The target was an ArsR family transcriptional regulator from Corynebacterium.

Target sequence: MADVQTLPQGLTQQAADLFRAISDPTRLKLLYVVAGRGEEHICSHELAEALRLAPPTVTHHMKRLVAVGLVHRHQHGKWAHYHVDPRRFAQLNALIRSLAVPCRFLEDAGHRVEELEHIQP

Starting minibinder sequence: SEEQLKDDQDMVKLLLFYVAQDIQALRKAKREGDEKAIRYHKSQIKLNMRAIISIVKEHEGQLSKETERLVRKVIRVLNELDEDLKEYVEELQQ

The predicted pose of the binder on its target:
């Protein structure tokens, strides 16, 4: 029965780590602010001001997001700068979608892509 | 690593599945003039294609031939489907 809805083992572990990283309200708020900048970086000072957090608190939470790869950190001068990793964010998004619209197995991707070249104006 | 390559290839396949789904939804939204759906599906395609192309670049020819072929096919479809998506993908590939 190759039709059971499962994620590959590596993706399942990564998914669990990603959900764990955002299961804290403060970390979720921080991620929301960073993501809202799109491709622009935001510095730790701006994060602290935006959420009225002490700088050590921002550092603590951002370390957790960086550790799972949701956010990249760059030290530039006095302040750390952050931006969202599009790969991890896309993974988190796809996982949530897979609960609503299942991908039964990864071989289905090929069939779906092949179907795109059929005429459907 | 070999484990990372395998995981990233599986990730690309998962993302391609939803890109294909969003392409079909975008075609439908365009036929119906549903501007909110057009914006939504284009946003989803952009998010996923950014990740796909980043992974392909990182592994530079190490992904399976089948996976790389599917990515190229999706890019061709996007190029013909929507000028904004075409430009977005071209910038990602640079």
């Amino acid at each position: 029965m190759a039709d059971v809805q499962t994620l590959p083992q590596g993706l399942t572990q990564q998914a669990a780590d990603l959900f764990r990283a955002i299961s804290d309200p403060t970390r979720l708020k921080l991620l929301y602010v960073v993501a809202g900048r799109g491709e622009e970086h935001i510095c730790s000072h701006e994060l602290a001001e935006a959420l009225r957090l002490a700088p050590p608190t921002v550092t603590h939470h951002m370390k957790r997001l960086v550790a799972v790869g949701l956010v990249h950190r760059h030290q530039h001068g006095k302040w750390a700068h952050y931006h969202v990793d599009p790969r991890r964010f896309a993974q988190l998004n796809a996982l949530i979608r897979s609960l609503a619209v299942p991908c039964r197995f990864l071989e289905d991707a090929g069939h779906r892509v092949e179907e795109l070249e059929h005429i459907q104006p | 690593s070999e484990e990372q390559l395998k995981d990233d290839q599986d990730m690309v396949k998962l993302l391609l599945f939803y890109v294909a789904q969003d392409i079909q939804a975008l075609r439908k939204a365009k036929r119906e003039g549903d501007e909110k759906a057009i914006r939504y599906h284009k946003s989803q395609i952009k998010l996923n294609m950014r990740a796909i192309i980043s992974i392909v670049k990182e592994h530079e020819g190490q992904l399976s031939k089948e996976t790389e072929r599917l990515v190229r096919k999706v890019i061709r479809v996007l190029n013909e489907l929507d000028e904004d998506l075409k430009e977005y993908v071209e910038e990602l590939q640079q």

Nothing was tested at the bench: all structures and all effects on binding are model predictions.

## Round 1

The binder received tryptophan in place of Leu14 (helix 1) and histidine in place of Leu47 (helix 2). Predicted affinity decreased relative to the starting design, which remained the reference. The larger ring at position 14 kept target Ala94 and reached Leu7, Leu11, Leu95 and Phe105, but left Cys103 and Leu106. His47 hydrogen-bonded to the backbone of target Ala90 but lost Asn93. The new contacts apparently did not make up for those displaced.

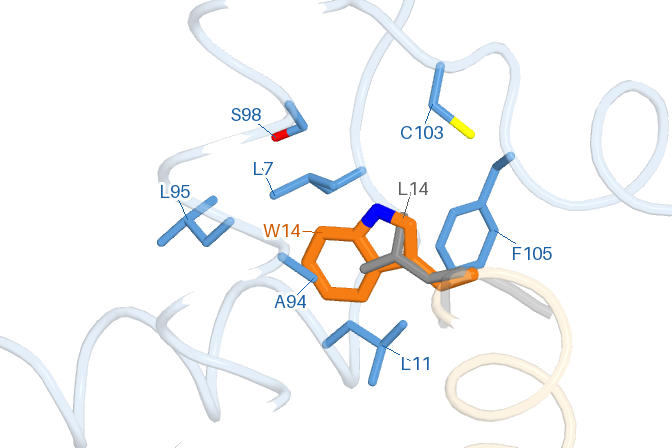
Tryptophan in place of Leu14 near target Leu11, Ala94 and Phe105, with the old side chain gray, the new one orange and target residues blue. Dashes in these pictures mark polar contacts in a single prediction; a bond that most other predictions lack is treated as absent in the text.

## Round 2

With lysine in place of Tyr18 (helix 1) and glutamate in place of Arg50 (helix 2), predicted affinity fell sharply, and both were discarded. No reliable complex was obtained. Tyr18 had rested against target Ala94, Arg97 and Ser98 and hydrogen-bonded to the backbone of Ser98 and Val101, while Arg50 had formed a salt bridge with target Glu39. Each replacement may have put like charges together, near Arg97 and Glu39 respectively.

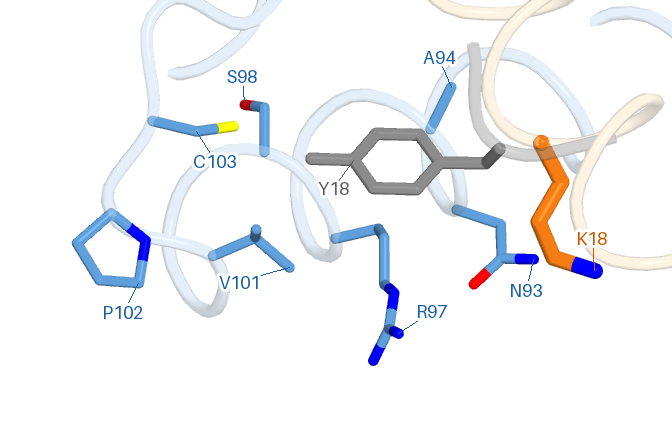
Lysine in place of Tyr18, with target Arg97, Ser98 and Val101.

## Round 3

Histidine in place of Met11 and isoleucine in place of Phe17, both in helix 1, caused a large decrease in predicted affinity and were not kept. His11 added hydrogen bonds to target Gln14 and Gln91. Ile17 retained target Cys103 and Ala109 and touched Leu106, but lost Asp108 and Arg112. A short, branched side chain may have been unable to span the surface that the flat ring covered.

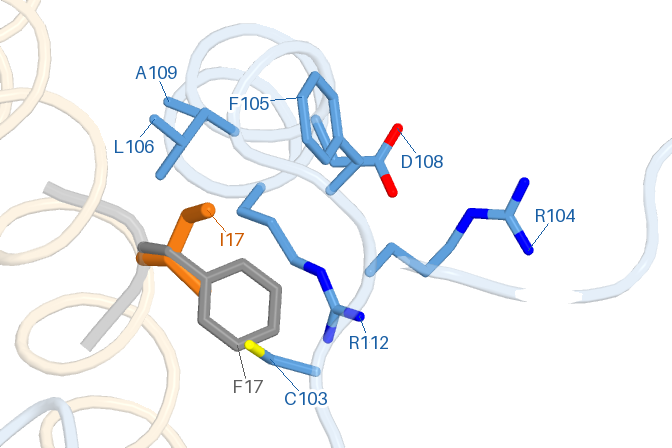
Isoleucine in place of Phe17, with target Cys103, Asp108, Ala109 and Arg112.

## Round 4

Helix 1 was given glycine in place of Asp10 and glutamate in place of Asp22. Predicted affinity dropped steeply, so the reference stood. Asp10 had touched target Pro8, Leu11 and Leu106, whereas glycine only grazed the two leucines and may also have loosened the helix. Glu22 preserved the salt bridge to target Arg97, although neighboring binder Gln21 lost its hydrogen bond to that arginine.

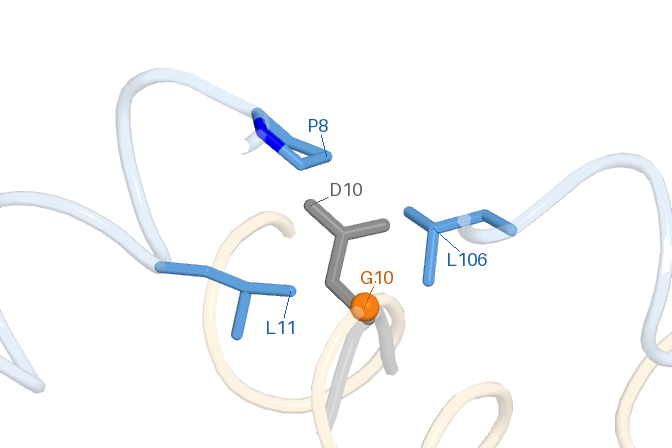
Glycine in place of Asp10, with target Pro8, Leu11 and Leu106.

## Round 5

Aspartate in place of Ser54 (helix 2) and leucine in place of Lys73 (helix 3) increased predicted affinity, and this design became the reference. Like the serine, Asp54 made only marginal contact with target Arg87, but its negative charge plausibly suited that neighbor. Leu73 lay against target Val113, Glu114 and Glu117, giving up the lysine's salt bridges to both glutamates. Binder Tyr18 also gained contact with target Val101. The contacts did not clearly explain the gain.

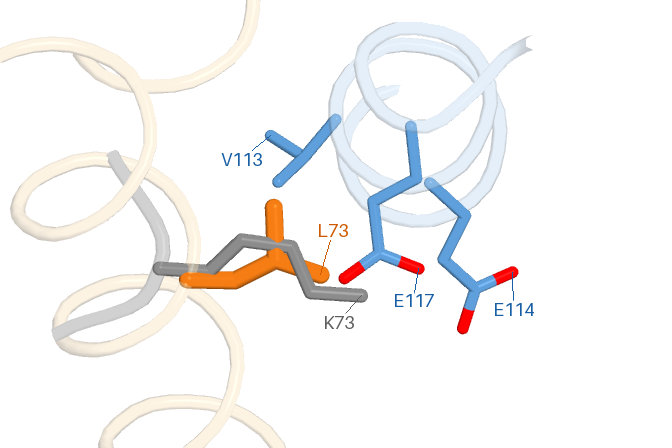
Leucine in place of Lys73, with target Val113, Glu114 and Glu117.

## Round 6

Lysine in place of Met11 and tyrosine in place of Phe17 lowered predicted affinity, and neither was retained. Tyr17 touched the same target residues as phenylalanine. Lys11 hydrogen-bonded to target Gln14, but lost the methionine's contact with Leu95 and brought a positive charge near Arg87 and Arg88. Repulsion and poorer hydrophobic contact at position 11 were a possible explanation.

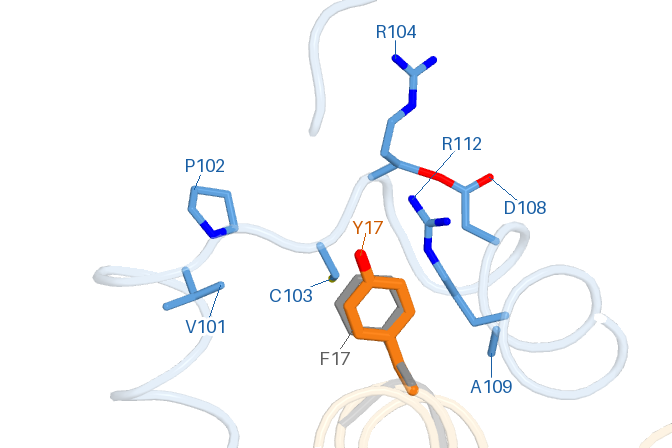
Tyrosine in place of Phe17, with target Cys103, Asp108, Ala109 and Arg112.

## Round 7

The changes were tyrosine in place of Leu15 (helix 1) and lysine in place of Leu73, restoring the original residue. Predicted affinity rose, and both were carried forward alongside Asp54. Leu15 had touched only target Ala90, whereas tyrosine extended across Ala90, Gln91 and Ala94 and hydrogen-bonded to the Gln91 backbone. Lys73 recovered its salt bridges with target Glu114 and Glu117. Either change could have contributed.

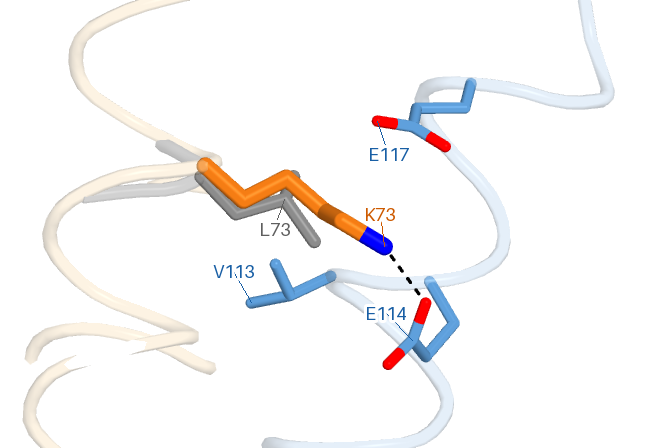
Lysine in place of Leu73, with target Val113, Glu114 and Glu117.

## Round 8

Histidine in place of Gln21 (helix 1) and threonine in place of Leu70 (helix 3) were dropped after predicted affinity decreased. His21 lost the glutamine's hydrogen bond to target Arg97, although binder Gln44 gained one. The smaller Thr70 kept target Val113 but no longer reached Gly110. Binder Arg69 and Val77 also lost their target partners, Glu114 and Leu116, suggesting that helix 3 sat less snugly.

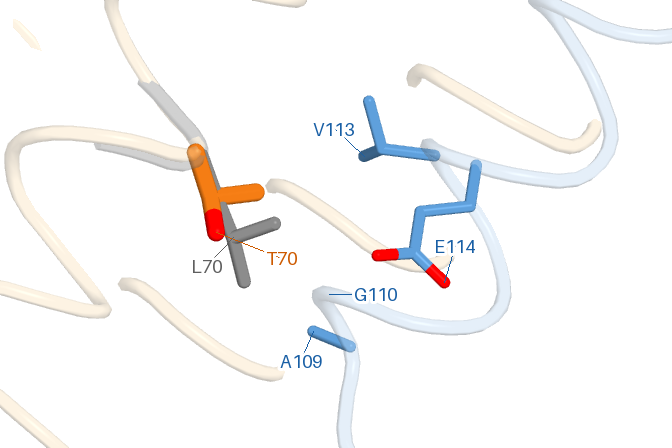
Threonine in place of Leu70, with target Gly110 and Val113.

## Round 9

Asparagine in place of Arg27 (helix 1) was combined with arginine in place of Asn48 (helix 2). The decrease in predicted affinity was large, and the reference was unchanged. The binder could not be placed with confidence, so explanations remained tentative. Asparagine was probably too short to keep the hydrogen bond from Arg27 to the backbone of target Leu116. Asn48 had only brushed target Ala90 and Asn93, and a long cation there may have been crowded or repelled by target Arg97.

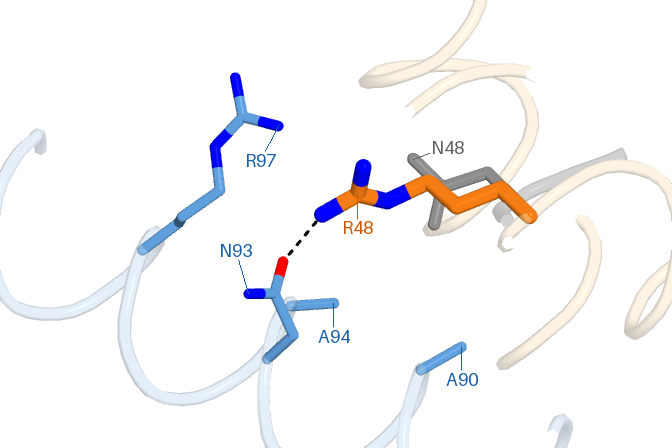
Arginine in place of Asn48, with target Ala90, Asn93 and Arg97.

## Round 10

Glutamine in place of both Asp54 and Glu58, in helix 2, reduced predicted affinity, and the acids were kept. In the current reference, each formed a salt bridge with target Arg87. Gln54 still touched that arginine and Gln58 hydrogen-bonded to it, but both salt bridges were gone. This suggested that Arg87 was better matched by negative charge than by polarity alone.

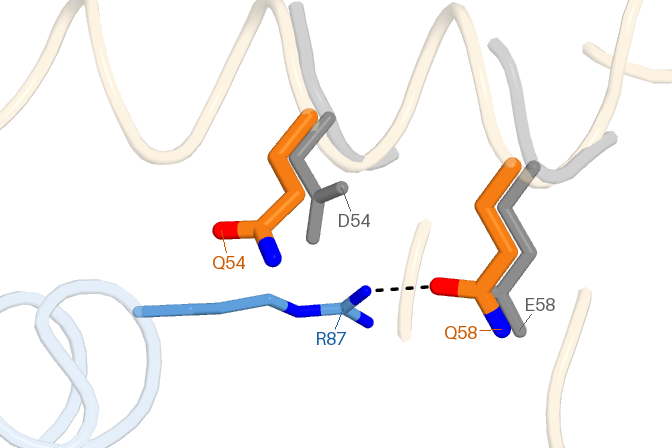
Glutamine in place of Asp54 and Glu58, with target Arg87.

## Round 11

Predicted affinity decreased greatly with valine in place of Leu14 and isoleucine in place of Asp22, and the pair was rejected. Modelling gave no dependable binding arrangement. Valine may have been too short for the hydrophobic patch that Leu14 occupied at target Ala94, Cys103 and Leu106, and isoleucine could not supply a salt bridge to target Arg97. Both β-branched residues were also less suited to a helix than leucine.

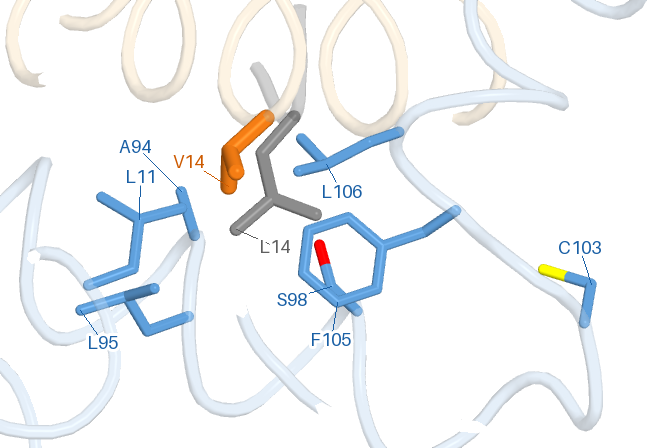
Valine in place of Leu14, with target Ala94, Cys103 and Leu106.

## Round 12

Tryptophan in place of Leu14 was paired with glutamine in place of Asp54. Predicted affinity fell far below that of the reference, which was retained. This time tryptophan kept all the leucine's target partners and added Leu7, Pro8, Leu11, Leu95 and Ser98. However, Gln54 lost the salt bridge to target Arg87, and binder Asp7 and Tyr18 lost contact with target Gly10 and Val101, respectively. The bulky ring may have shifted helix 1, but the contacts did not fully account for the size of the drop.

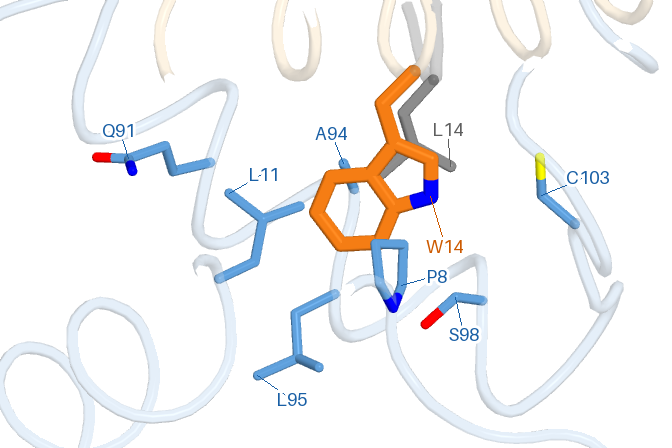
Tryptophan in place of Leu14, with target Leu11, Ala94, Leu95 and Cys103.

## Round 13

Tyrosine in place of Leu16 (helix 1) and histidine in place of Leu70 left predicted affinity essentially unchanged, and were not adopted. Tyr16 pressed against target Ala109 and Val113, which leucine had scarcely reached. His70 kept target Gly110 and Val113 and added a hydrogen bond to Glu114. Losses may have offset these gains: binder Lys73 gave up its salt bridge to Glu114, and binder Leu14 and Phe17 parted from target Cys103 and Asp108, respectively.

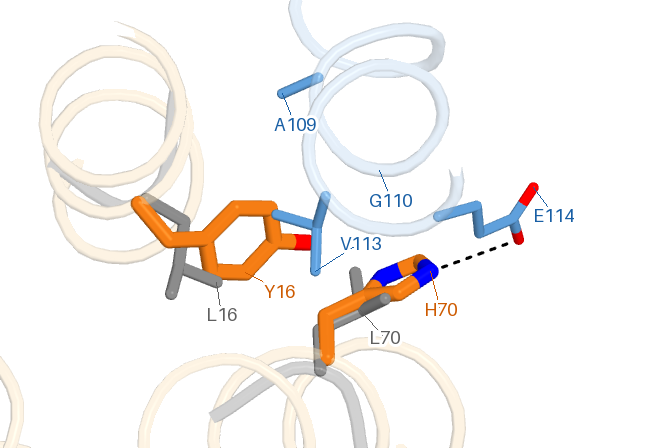
Histidine in place of Leu70 and tyrosine in place of Leu16, with target Ala109, Gly110, Val113 and Glu114.

## Round 14

With alanine in place of Lys13 and asparagine in place of Gln21, both in helix 1, predicted affinity increased, giving a new reference. Ala13 kept target Leu106 and added Phe105, a hydrophobic pair that plausibly suited a small nonpolar residue. Asn21 hydrogen-bonded to target Arg112 instead of Arg97. Binder Asp10, Met11 and Phe17 gained target Phe105, Leu95 and Val101, respectively, while two other contacts lapsed. The shorter side chains may together have let the helix settle better.

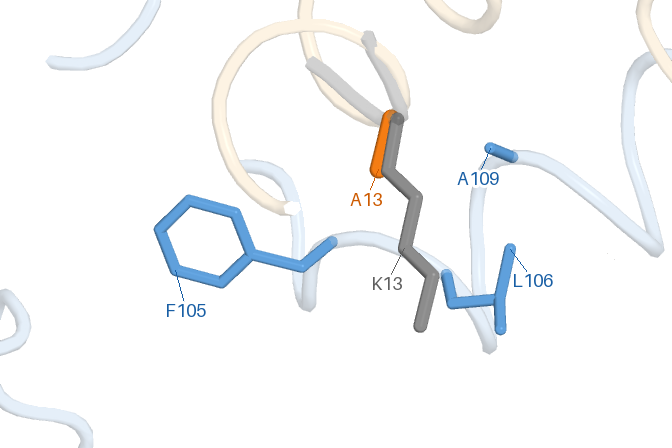
Alanine in place of Lys13, with target Phe105, Leu106 and Ala109.

## Round 15

Lysine in place of Leu47 and leucine in place of Lys73 brought a decrease in predicted affinity and were set aside. Leu47 had lain against target Ala90 and Asn93, but lysine only skimmed Ala90, and binder Gln44 lost its hydrogen bonds to target Asn93 and Arg97. Leu73 again gave up both salt bridges. Because it had been part of an improvement in round 5, the disturbance around position 47 was a plausible contributor.

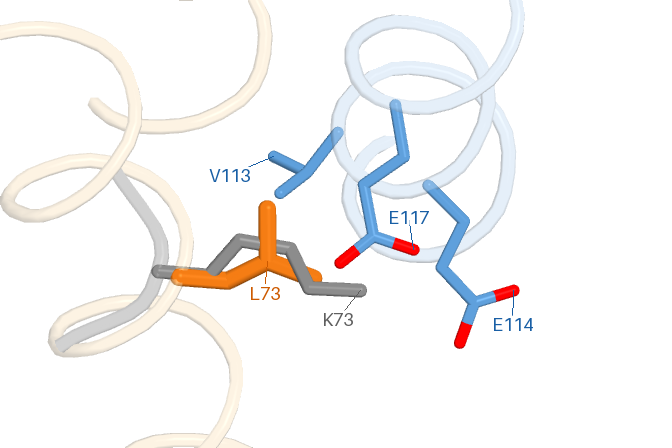
Leucine in place of Lys73, with target Val113, Glu114 and Glu117.

## Round 16

The binder received glycine in place of Ala20 (helix 1) and glutamate in place of Lys73. Predicted affinity declined, and the reference held. The methyl group of Ala20 had nestled among target Arg112, Val113 and Leu116, and glycine kept little of this contact. Glu73 replaced two salt bridges with a like charge beside target Glu117, and binder Arg69 lost its bridge to target Glu114. Both changes appeared poorly matched to their surroundings.

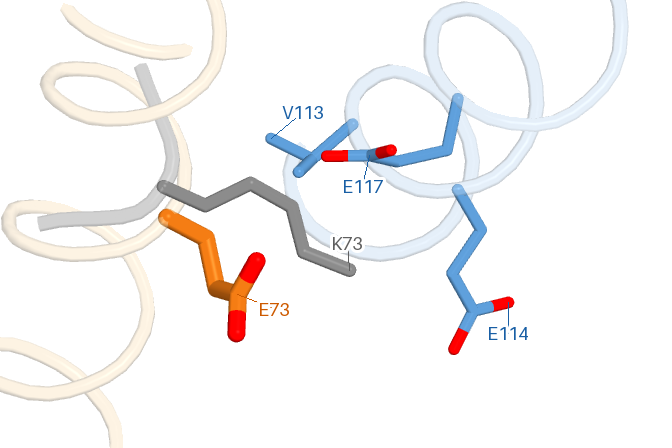
Glutamate in place of Lys73, with target Val113, Glu114 and Glu117.

## Round 17

A large decrease in predicted affinity followed methionine in place of Tyr15 and valine in place of Ala20, so neither was kept. Met15 touched only target Ala90, losing Gln91, Ala94 and the backbone hydrogen bond. Val20 had the same target neighbors as alanine, although its branching may have strained the fit. Binder Asp7 also lost its hydrogen bond to target Gln14. The result was consistent with a useful role for Tyr15, without isolating it.

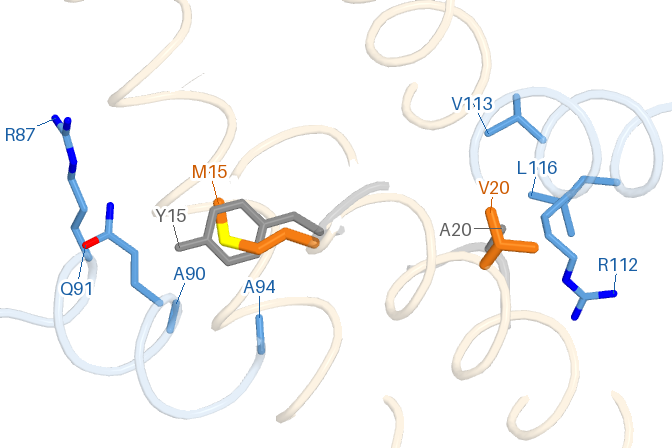
Methionine in place of Tyr15 and valine in place of Ala20, with target Ala90, Gln91, Ala94, Arg112, Val113 and Leu116.

## Round 18

Lysine in place of Leu70 and aspartate in place of Val77, both in helix 3, sharply lowered predicted affinity and were discarded. Lys70 still touched target Gly110 and Val113. Asp77 largely withdrew from target Leu116, which valine had covered, and binder Arg27 lost its hydrogen bond to the Leu116 backbone. Placing charges against this nonpolar surface was probably costly.

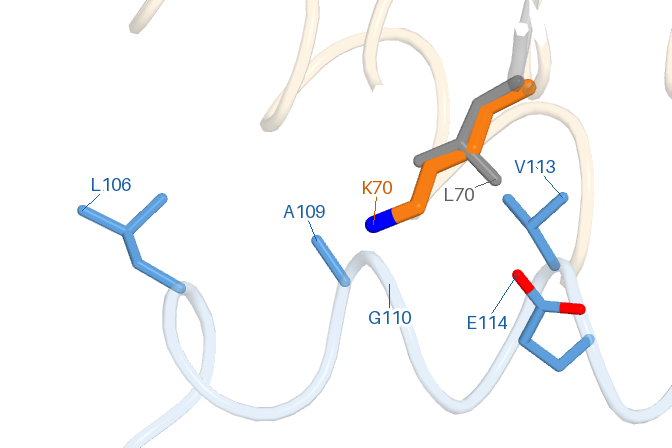
Lysine in place of Leu70, with target Gly110, Val113 and Glu114.

## Final design and target preferences

The best design was that of round 14, with much higher predicted affinity than the start and a confidently modelled interface. It carried Ala13, Tyr15, Asn21 and Asp54.

Final sequence: SEEQLKDDQDMVALYLFYVANDIQALRKAKREGDEKAIRYHKSQIKLNMRAIIDIVKEHEGQLSKETERLVRKVIRVLNELDEDLKEYVEELQQ

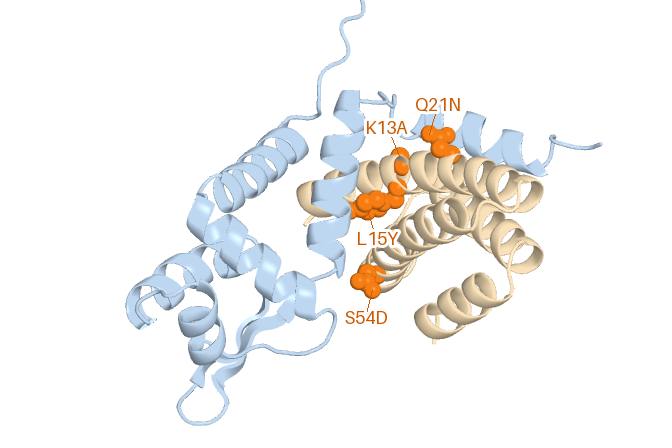
The final complex, with the target pale blue, the binder pale orange and side chains that differ from the start as orange spheres.

Because changes came in pairs, preferences at single positions were inferred. Along binder helix 1, the predictions favored medium-sized hydrophobic residues at 11 and 14, facing target Leu11, Leu95, Cys103 and Phe105, and aromatic rings at 15, 17 and 18, with the two tyrosines hydrogen-bonding to the target backbone. Alanine suited 13 and 20, and asparagine at 21 reached target Arg112. Nonpolar residues were favored at binder 47, against target Ala90, and at 77, against Leu116. Leucine at 70 covered target Val113, though histidine appeared tolerable.

Around this core, the predictions favored complementary charges: acids at binder 54 and 58 for target Arg87 and at 22 for Arg97, arginine at 50 for Glu39, and probably lysine at 73 for Glu114 and Glu117. They disfavored designs with glycine in the contact helix, tryptophan or valine at 14, lost aromatic rings, charges against nonpolar patches or like charges side by side. Additional contacts alone were not enough to raise predicted affinity.